The target is an Hsp20/alpha crystallin family protein from Lentisphaerota.

Target sequence: MNEEVKKNEQYMEVLPAADIIDDEKNAVISLEVPGANAQTVTVEVKDQILSMEARSSLTWHGMPLLYKRSFQLSDAVDVENISAKTQDGVLTVTLPKSERAKVHRIQVQ

Starting nanobody, numbered sequentially along the chain: EVQLVESGGGLVQAGESLRLSCAASGSVTGIKSYGWYRQPPGKQREGVAAIIFLDIKDYAESVKGRFAISKANAKNTVYLQMNSLRPEDTAVYYCKVLRRGVDYWGQGTQVTVSS

The two are predicted to dock like this:
Amino acid sequence: MNEEVKKNEQYMEVLPAADIIDDEKNAVISLEVPGANAQTVTVEVKDQILSMEARSSLTWHGMPLLYKRSFQLSDAVDVENISAKTQDGVLTVTLPKSERAKVHRIQVQ
Amino acid sequence: EVQLVESGGGLVQAGESLRLSCAASGSVTGIKSYGWYRQPPGKQREGVAAIIFLDIKDYAESVKGRFAISKANAKNTVYLQMNSLRPEDTAVYYCKVLRRGVDYWGQGTQVTVSS
């Protein structure tokens, strides 16, 4: 099958395990996506929905794996500065806090 | 100790809507996330919706576009708006909160959707 028909391949959709860490400046989402890499991963934000898809080189019963996960964001996230990287089968998405969501420490005199 | 009380369950017809509430009381400062889980008859408990850090919301695929989680911080209450209900949404719905690394669970409220 060529260009048009290959998009109708059967695949096993997998919900990747997600770990979410809050640090001083960011929320960081880590997704386990073994067999995926930067060439097979899509990360987008549209209408405050963060969507991730990752095609994997791994198969289950002959079907290729497709990882899909999405999250609904809030205005506490600075969507214009979201970044993503993959390394060693982990997709890491860094969600910077918007200015209103940051902790402003006030020095006591 | 956090105490959780769910309400708003009941019997409805398919296609109707229902709104669940979960009021948290006791030591409520420091709650980091709110969630709804459900246990269908004869099945394991499954996640439905959550509000986590930065008010990021996570939904089970089967409920996306139909259910909406929200919270009222002044009342320490989380809600689940369930629209376009289906018979497969029939379950006991449980509220969960995460406070300072500890999960607290409510007792559950029954939702039954008839065809």

Nothing here is measured in a lab: every structure, and every verdict on a change, is a computed prediction.

The first step is I52M+F53L+I56F, and with it in place, predicted binding is far weaker than for the running best, which is the starting design. All three positions lie in the binder's CDR2 loop. F53 originally rests against target I20, I21 and D22, whereas leucine only grazes I20. The bulkier F56 reaches target A27 and I29 but gives up F71, which M52 now touches. The binder shifts, and its L54 loses target A76 and V77. New contacts appear, including a salt bridge from binder K32 to target D19, but they apparently cannot make up for the disturbed fit.

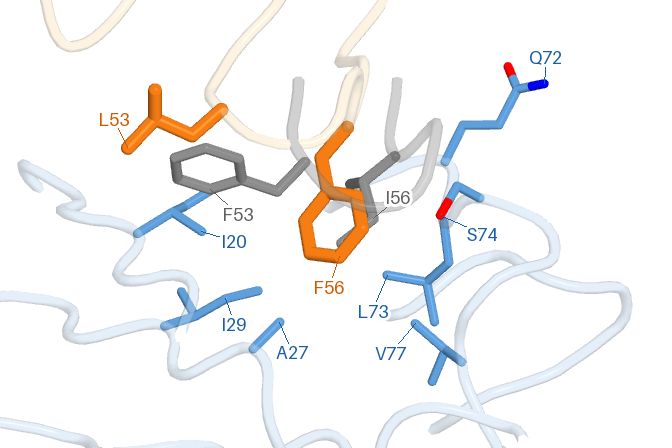
Binder changes I56F and F53L near target I20, A27, I29, L73 and V77, with old side chains gray, new ones orange and target residues blue. Here and below, any dashes link polar atoms that lie close in one sampled model; some don't hold up in repeat predictions, and the text doesn't count them.

Next, I56T+K57N+D58H likely makes the nanobody a much looser binder than the running best. In the starting design, I56 sits among target F71, L73 and V77, K57 forms a backbone-to-backbone hydrogen bond with target Q72, and D58 forms a salt bridge with target R69. The variant cannot be placed reliably on the target, so its own contacts are unknown. Plausibly, threonine's hydroxyl suits the hydrophobic patch poorly, while histidine lacks the negative charge that pairs with arginine.

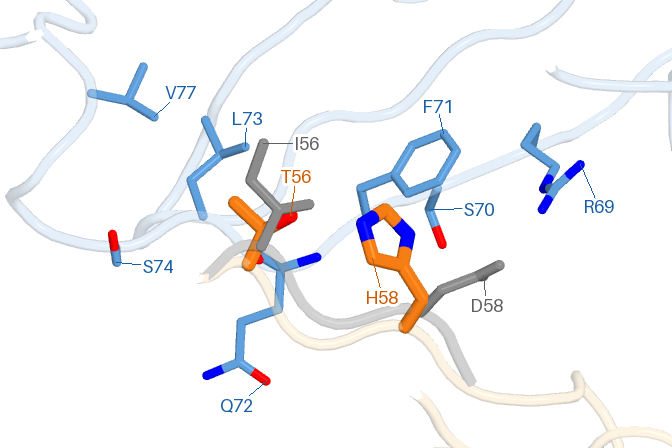
I56T and D58H, laid onto the earlier design's pose, beside target R69, F71, L73 and V77.

Per the model, F53W+L54M+I56Y probably impairs recognition of the target severely. Binder L54 normally nestles among target A27, A76, V77 and K97, with a backbone hydrogen bond to S74. This step swaps it for a longer, more flexible chain and enlarges the residues at 53 and 56. No dependable complex emerges. Crowding is a reasonable guess, and it suggests that staying largely hydrophobic is not enough.

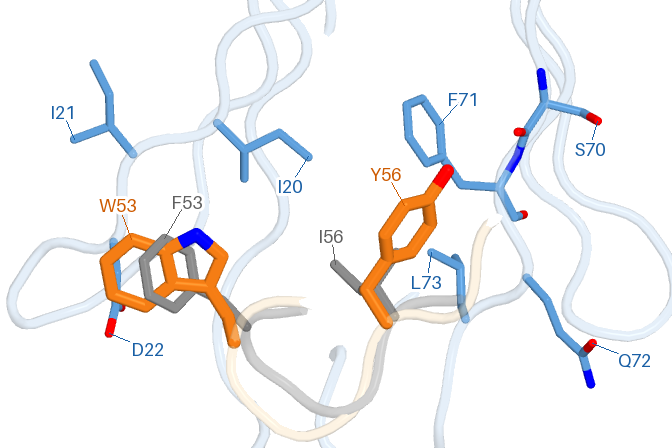
I56Y and F53W, laid onto the earlier design's pose, near target I20, D22, F71 and L73.

I read the prediction for L54R+I56L+Y59W as a large loss for binding. Arginine brings a positive charge to a mostly nonpolar site that already borders target K97. Leucine at 56 keeps isoleucine's size but moves its branch point, and the original binder Y59 only brushes target Q72. The arginine is the obvious suspect, though with the binding mode unresolved the others cannot be cleared.

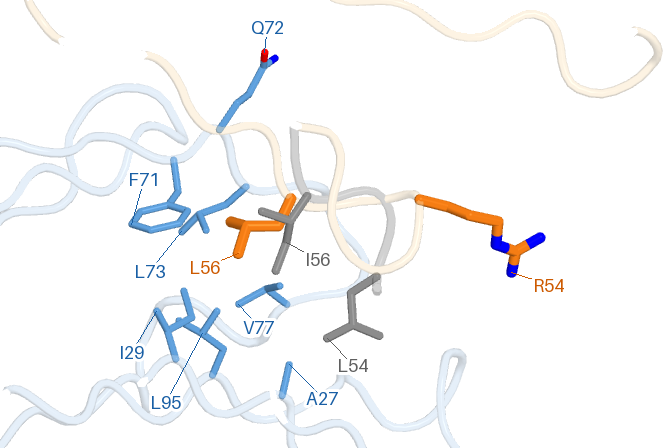
I56L and L54R with target A27, I29, F71, L73, V77 and L95.

With F53N+L54H+D58S in place, modelled binding is far weaker than for the running best. Two hydrophobic binder side chains, one against target I20 and one against target A76 and V77, become polar, and serine removes the charge facing target R69. The model finds no convincing arrangement, perhaps because both ends of the contact strip are weakened at once.

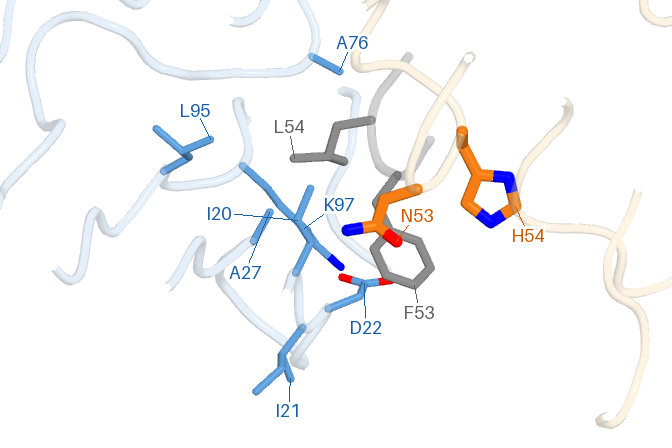
F53N and L54H, laid onto the earlier design's pose, near target I20, D22, A27, A76 and K97.

F53I+I56T+D58S is likewise predicted to give a much looser binder, with no trustworthy placement. Isoleucine keeps binder position 53 nonpolar but lacks the flat ring that lies along target I20 to D22. Threonine makes position 56 more polar beside target F71, and serine again gives up the salt bridge. Any or all of these could be responsible.

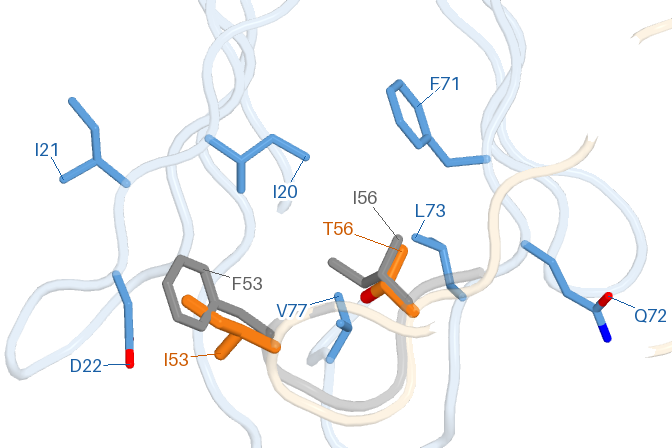
F53I and I56T, laid onto the earlier design's pose, beside target I20, D22, F71 and L73.

According to the model, L54I+K57A+Y59L probably does serious harm to recognition. The changes look mild, yet the docking becomes uncertain. Isoleucine branches closer to the backbone than leucine and may fit less well between target A27 and A76. Alanine can still make a backbone hydrogen bond, but offers little side chain to lie against target Q72. The slight original contact of binder Y59 explains little.

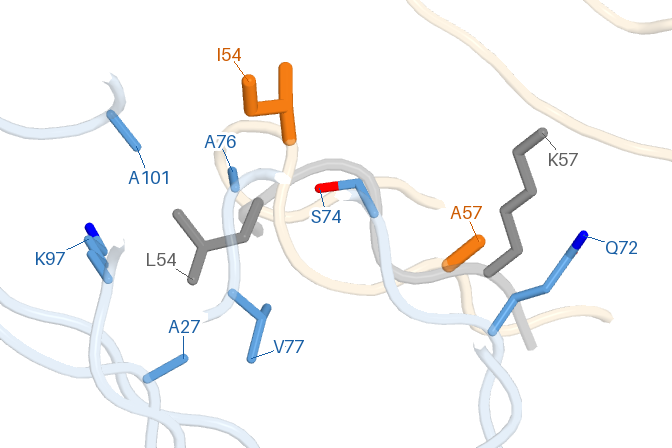
L54I and K57A with target A27, Q72, A76, V77 and K97.

As I read the model, I52R+F53N+D58S is a heavy loss for binding. Binder I52 and F53 together cover target I20, and this step replaces them with a charged and a polar residue while also removing the partner of target R69. The complex is too uncertain to inspect, but leaving I20 without nonpolar cover could well be costly.

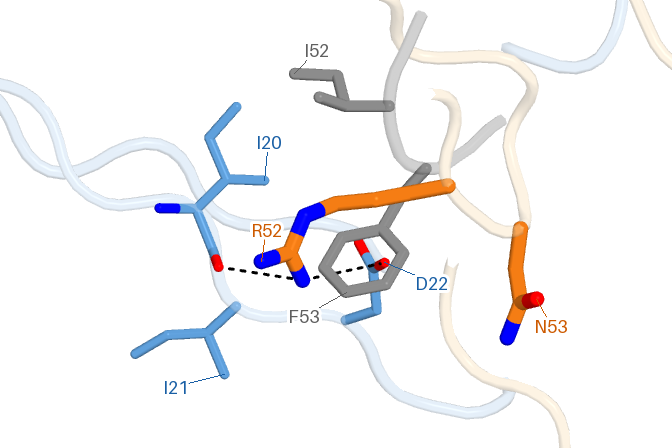
F53N and I52R beside target I20, I21 and D22.

With I52Y+K57Y+D58T in place, predicted binding is about the same as for the running best. Binder Y52 still leans on target I20. Y57 keeps both the side-chain contact and the backbone hydrogen bond with target Q72, a reminder that such a bond needs no particular side chain. T58 trades the salt bridge for a hydrogen bond to the backbone of target S70 and still touches F71, while binder L54 slips away from target A27 and V77. The salt bridge is therefore dispensable in this combination, although gains and losses may be cancelling. The starting design remains the running best.

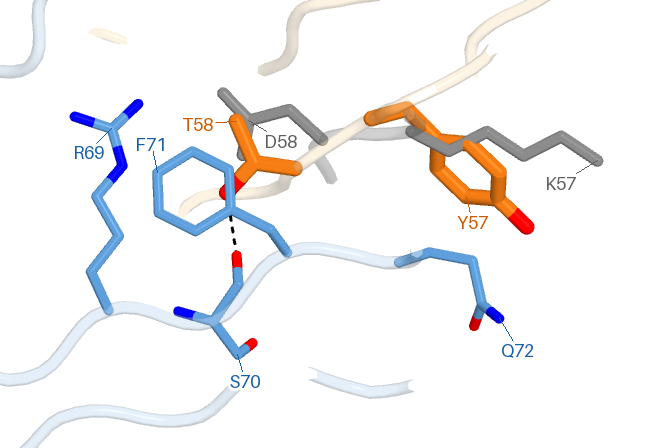
D58T and K57Y against target R69, S70, F71 and Q72.

F53N+D55N+I56R is expected to leave the binder far looser than the running best. Binder D55 only skims target Q72 and S74, so its contacts say little about the result. The other changes remove the ring at 53 and put a long, charged side chain where I56 meets target F71, L73 and V77. Burying a charge there should be unfavorable, which may be why the model settles on no clear complex.

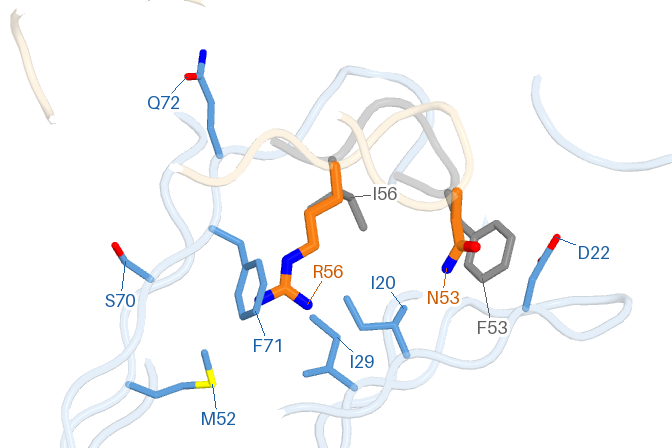
I56R and F53N, laid onto the earlier design's pose, near target I20, D22, I29 and F71.

Per the model, L54I+D58Q+Y59I probably impairs recognition sharply, and the binder's position is again ill defined. Glutamine is longer than aspartate and neutral, so it cannot form the salt bridge with target R69. That loss alone is an incomplete explanation, since the variant with T58 holds up without it. As with L54I+K57A+Y59L, binder L54 and Y59 are replaced together, so their effects cannot be separated.

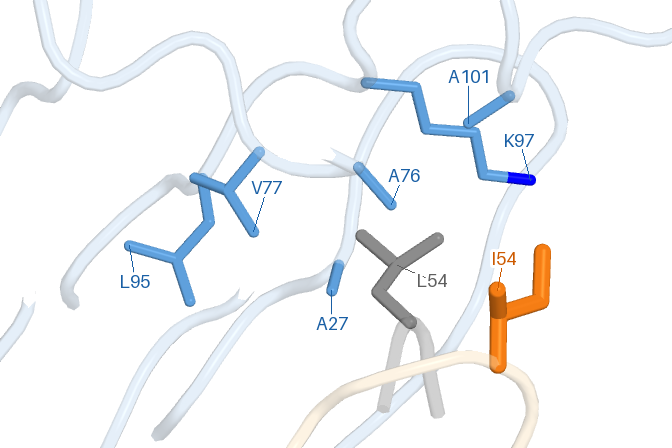
L54I, laid onto the earlier design's pose, among target A27, A76, V77, L95 and K97.

On my reading of the prediction, I52F+K57I+R100G is a gain for binding. Binder F52 keeps the contact with target I20, and I57 keeps the contact and backbone hydrogen bond with target Q72. Position 100, in CDR3, has no lasting contact before or after, and binder I56 loses its touch with target V77, so the contacts do not explain the gain. The ring may cover I20 better, and isoleucine's preference for extended backbones may steady the pairing with the target strand, but no change is tested alone. All three are carried forward in the new running best.

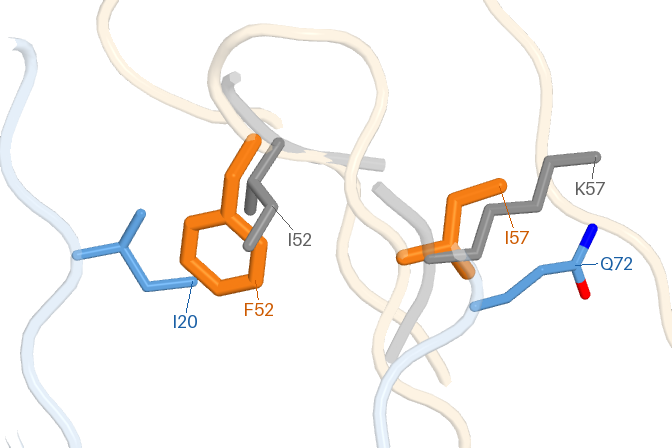
K57I and I52F with target Q72 and I20.

With F53S+I56M+D58Y added, computed binding is far weaker than for that running best. In the parent, binder F53 now lies against target D22 and A27, and binder I56 and D58 both touch target F71. Serine removes the ring, methionine replaces a compact branched chain with a flexible one, and tyrosine puts bulk in place of the charge facing target R69. These are only candidate causes, as the variant has no reliable structure on the target.

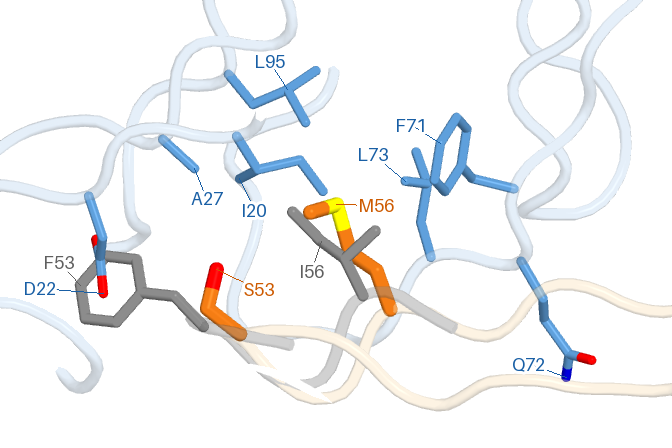
I56M and F53S near target I20, D22, A27, F71 and L73.

V28T+I56V+V102R likely makes the nanobody a tighter binder than the running best. Binder positions 28, in CDR1, and 102, in CDR3, make no steady contact with either the old or the new residue. Valine is one carbon smaller than isoleucine, yet V56 meets target F71, L73 and L95, where the parent's I56 meets only F71. Binder K32 also gains a salt bridge with target D22, and binder F53 reaches target N26. A smaller side chain that stays branched and nonpolar may let the loop settle more closely, though the other two changes could contribute indirectly. This variant becomes the running best, with all three changes kept.

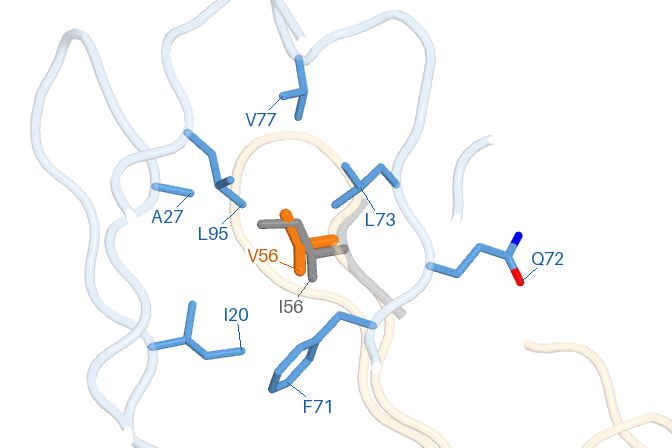
I56V among target A27, F71, L73, V77 and L95.

In the model, K32D+L54M+D55G probably damages recognition badly. Aspartate at binder position 32, in CDR1, would turn the salt bridge with target D22 into a meeting of like charges. Methionine alters the fit against target A27, A76 and V77. Although binder D55 makes only glancing contacts, glycine there could loosen the loop. The prediction yields no firm complex in which to check these ideas.

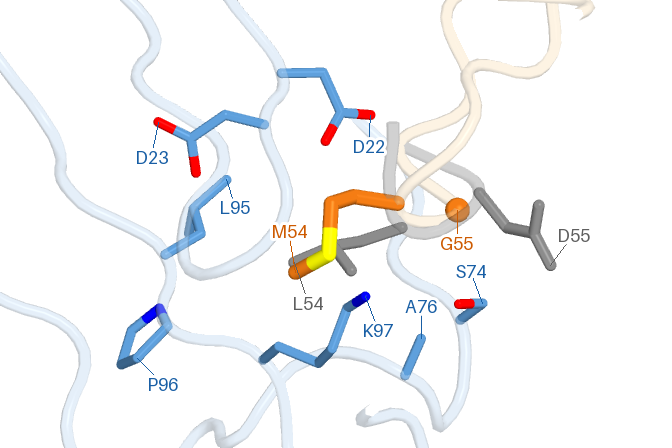
L54M and D55G near target D22, S74, A76, L95 and K97.

I take K32N+L54I+I57N to be a large predicted loss for binding, with the docking left in doubt. Neutral asparagine at 32 cannot keep the salt bridge to target D22, and at 57 it is less suited than isoleucine to an extended backbone alongside target Q72. L54I again features in a much weaker variant, this time with binder Y59 intact, which adds to the suspicion that leucine's shape matters.

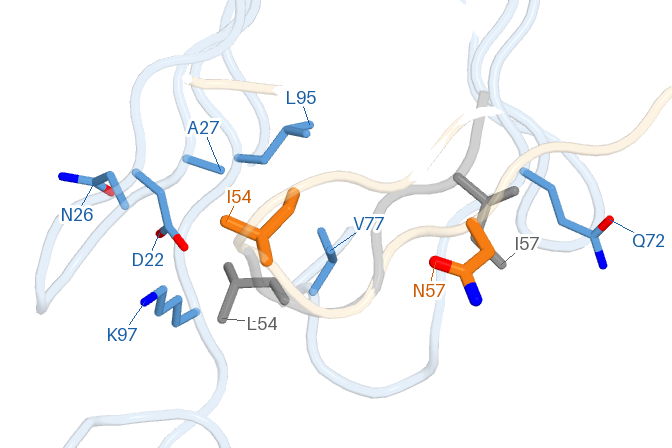
L54I and I57N with target A27, Q72, V77, L95 and K97.

With K32Y+F52W+F53R in place, predicted binding is far weaker than for the running best. Tyrosine removes the charge paired with target D22, and tryptophan may be too large beside target I20. Arginine at 53 might seem a match for the acidic target residues D22 and E24, but it displaces a ring that lies against both of them as well as N26 and A27. No credible complex forms, so nearby opposite charges evidently do not rescue this combination.

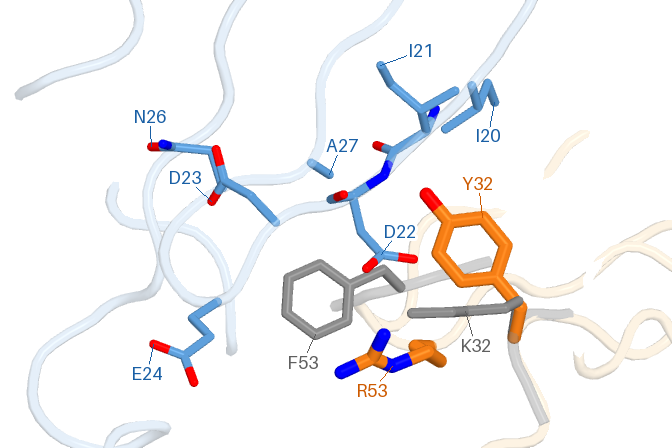
F53R and K32Y, laid onto the earlier design's pose, near target I20, D22, E24, N26 and A27.

The best design overall carries V28T+I52F+I56V+K57I+R100G+V102R. It is predicted to bind far better than the starting design, and its interface is modelled with confidence.

Final sequence: EVQLVESGGGLVQAGESLRLSCAASGSTTGIKSYGWYRQPPGKQREGVAAIFFLDVIDYAESVKGRFAISKANAKNTVYLQMNSLRPEDTAVYYCKVLRGGRDYWGQGTQVTVSS

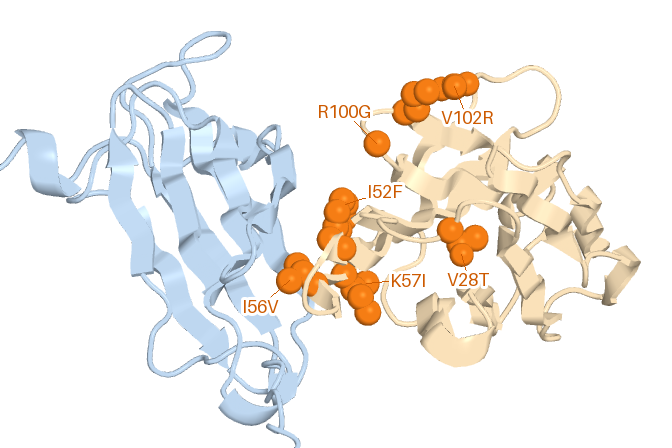
The whole final complex, with the target pale blue, the binder pale orange and the side chains that differ from the start as orange spheres.

For this target, the predictions favor an interface carried by CDR2, with closely fitting hydrophobic side chains. Binder position 52 suits phenylalanine against target I20, with isoleucine or tyrosine also workable. Position 53 favors phenylalanine along target D22, E24, N26 and A27, and position 54 favors leucine among target A27, A76, V77 and K97, its backbone bonded to S74. Position 56 favors a compact, branched, nonpolar residue against target F71, L73 and L95, with valine in the best design. Position 57 needs to keep its backbone pairing with target Q72, as isoleucine, lysine and tyrosine all do.

Around this core, the predictions favor polar partners: binder K32 for target D22, binder D58 for target R69, and framework K64 for a hydrogen bond to target S70. Threonine at 58 is tolerated in one combination.

They argue against replacing binder F53 or L54, even with similar residues, against aromatic, flexible, polar or charged side chains at 56, and against giving up the positive charge at 32. Because every step makes several changes together, these preferences are inferred from patterns across variants and remain unproven for any single residue.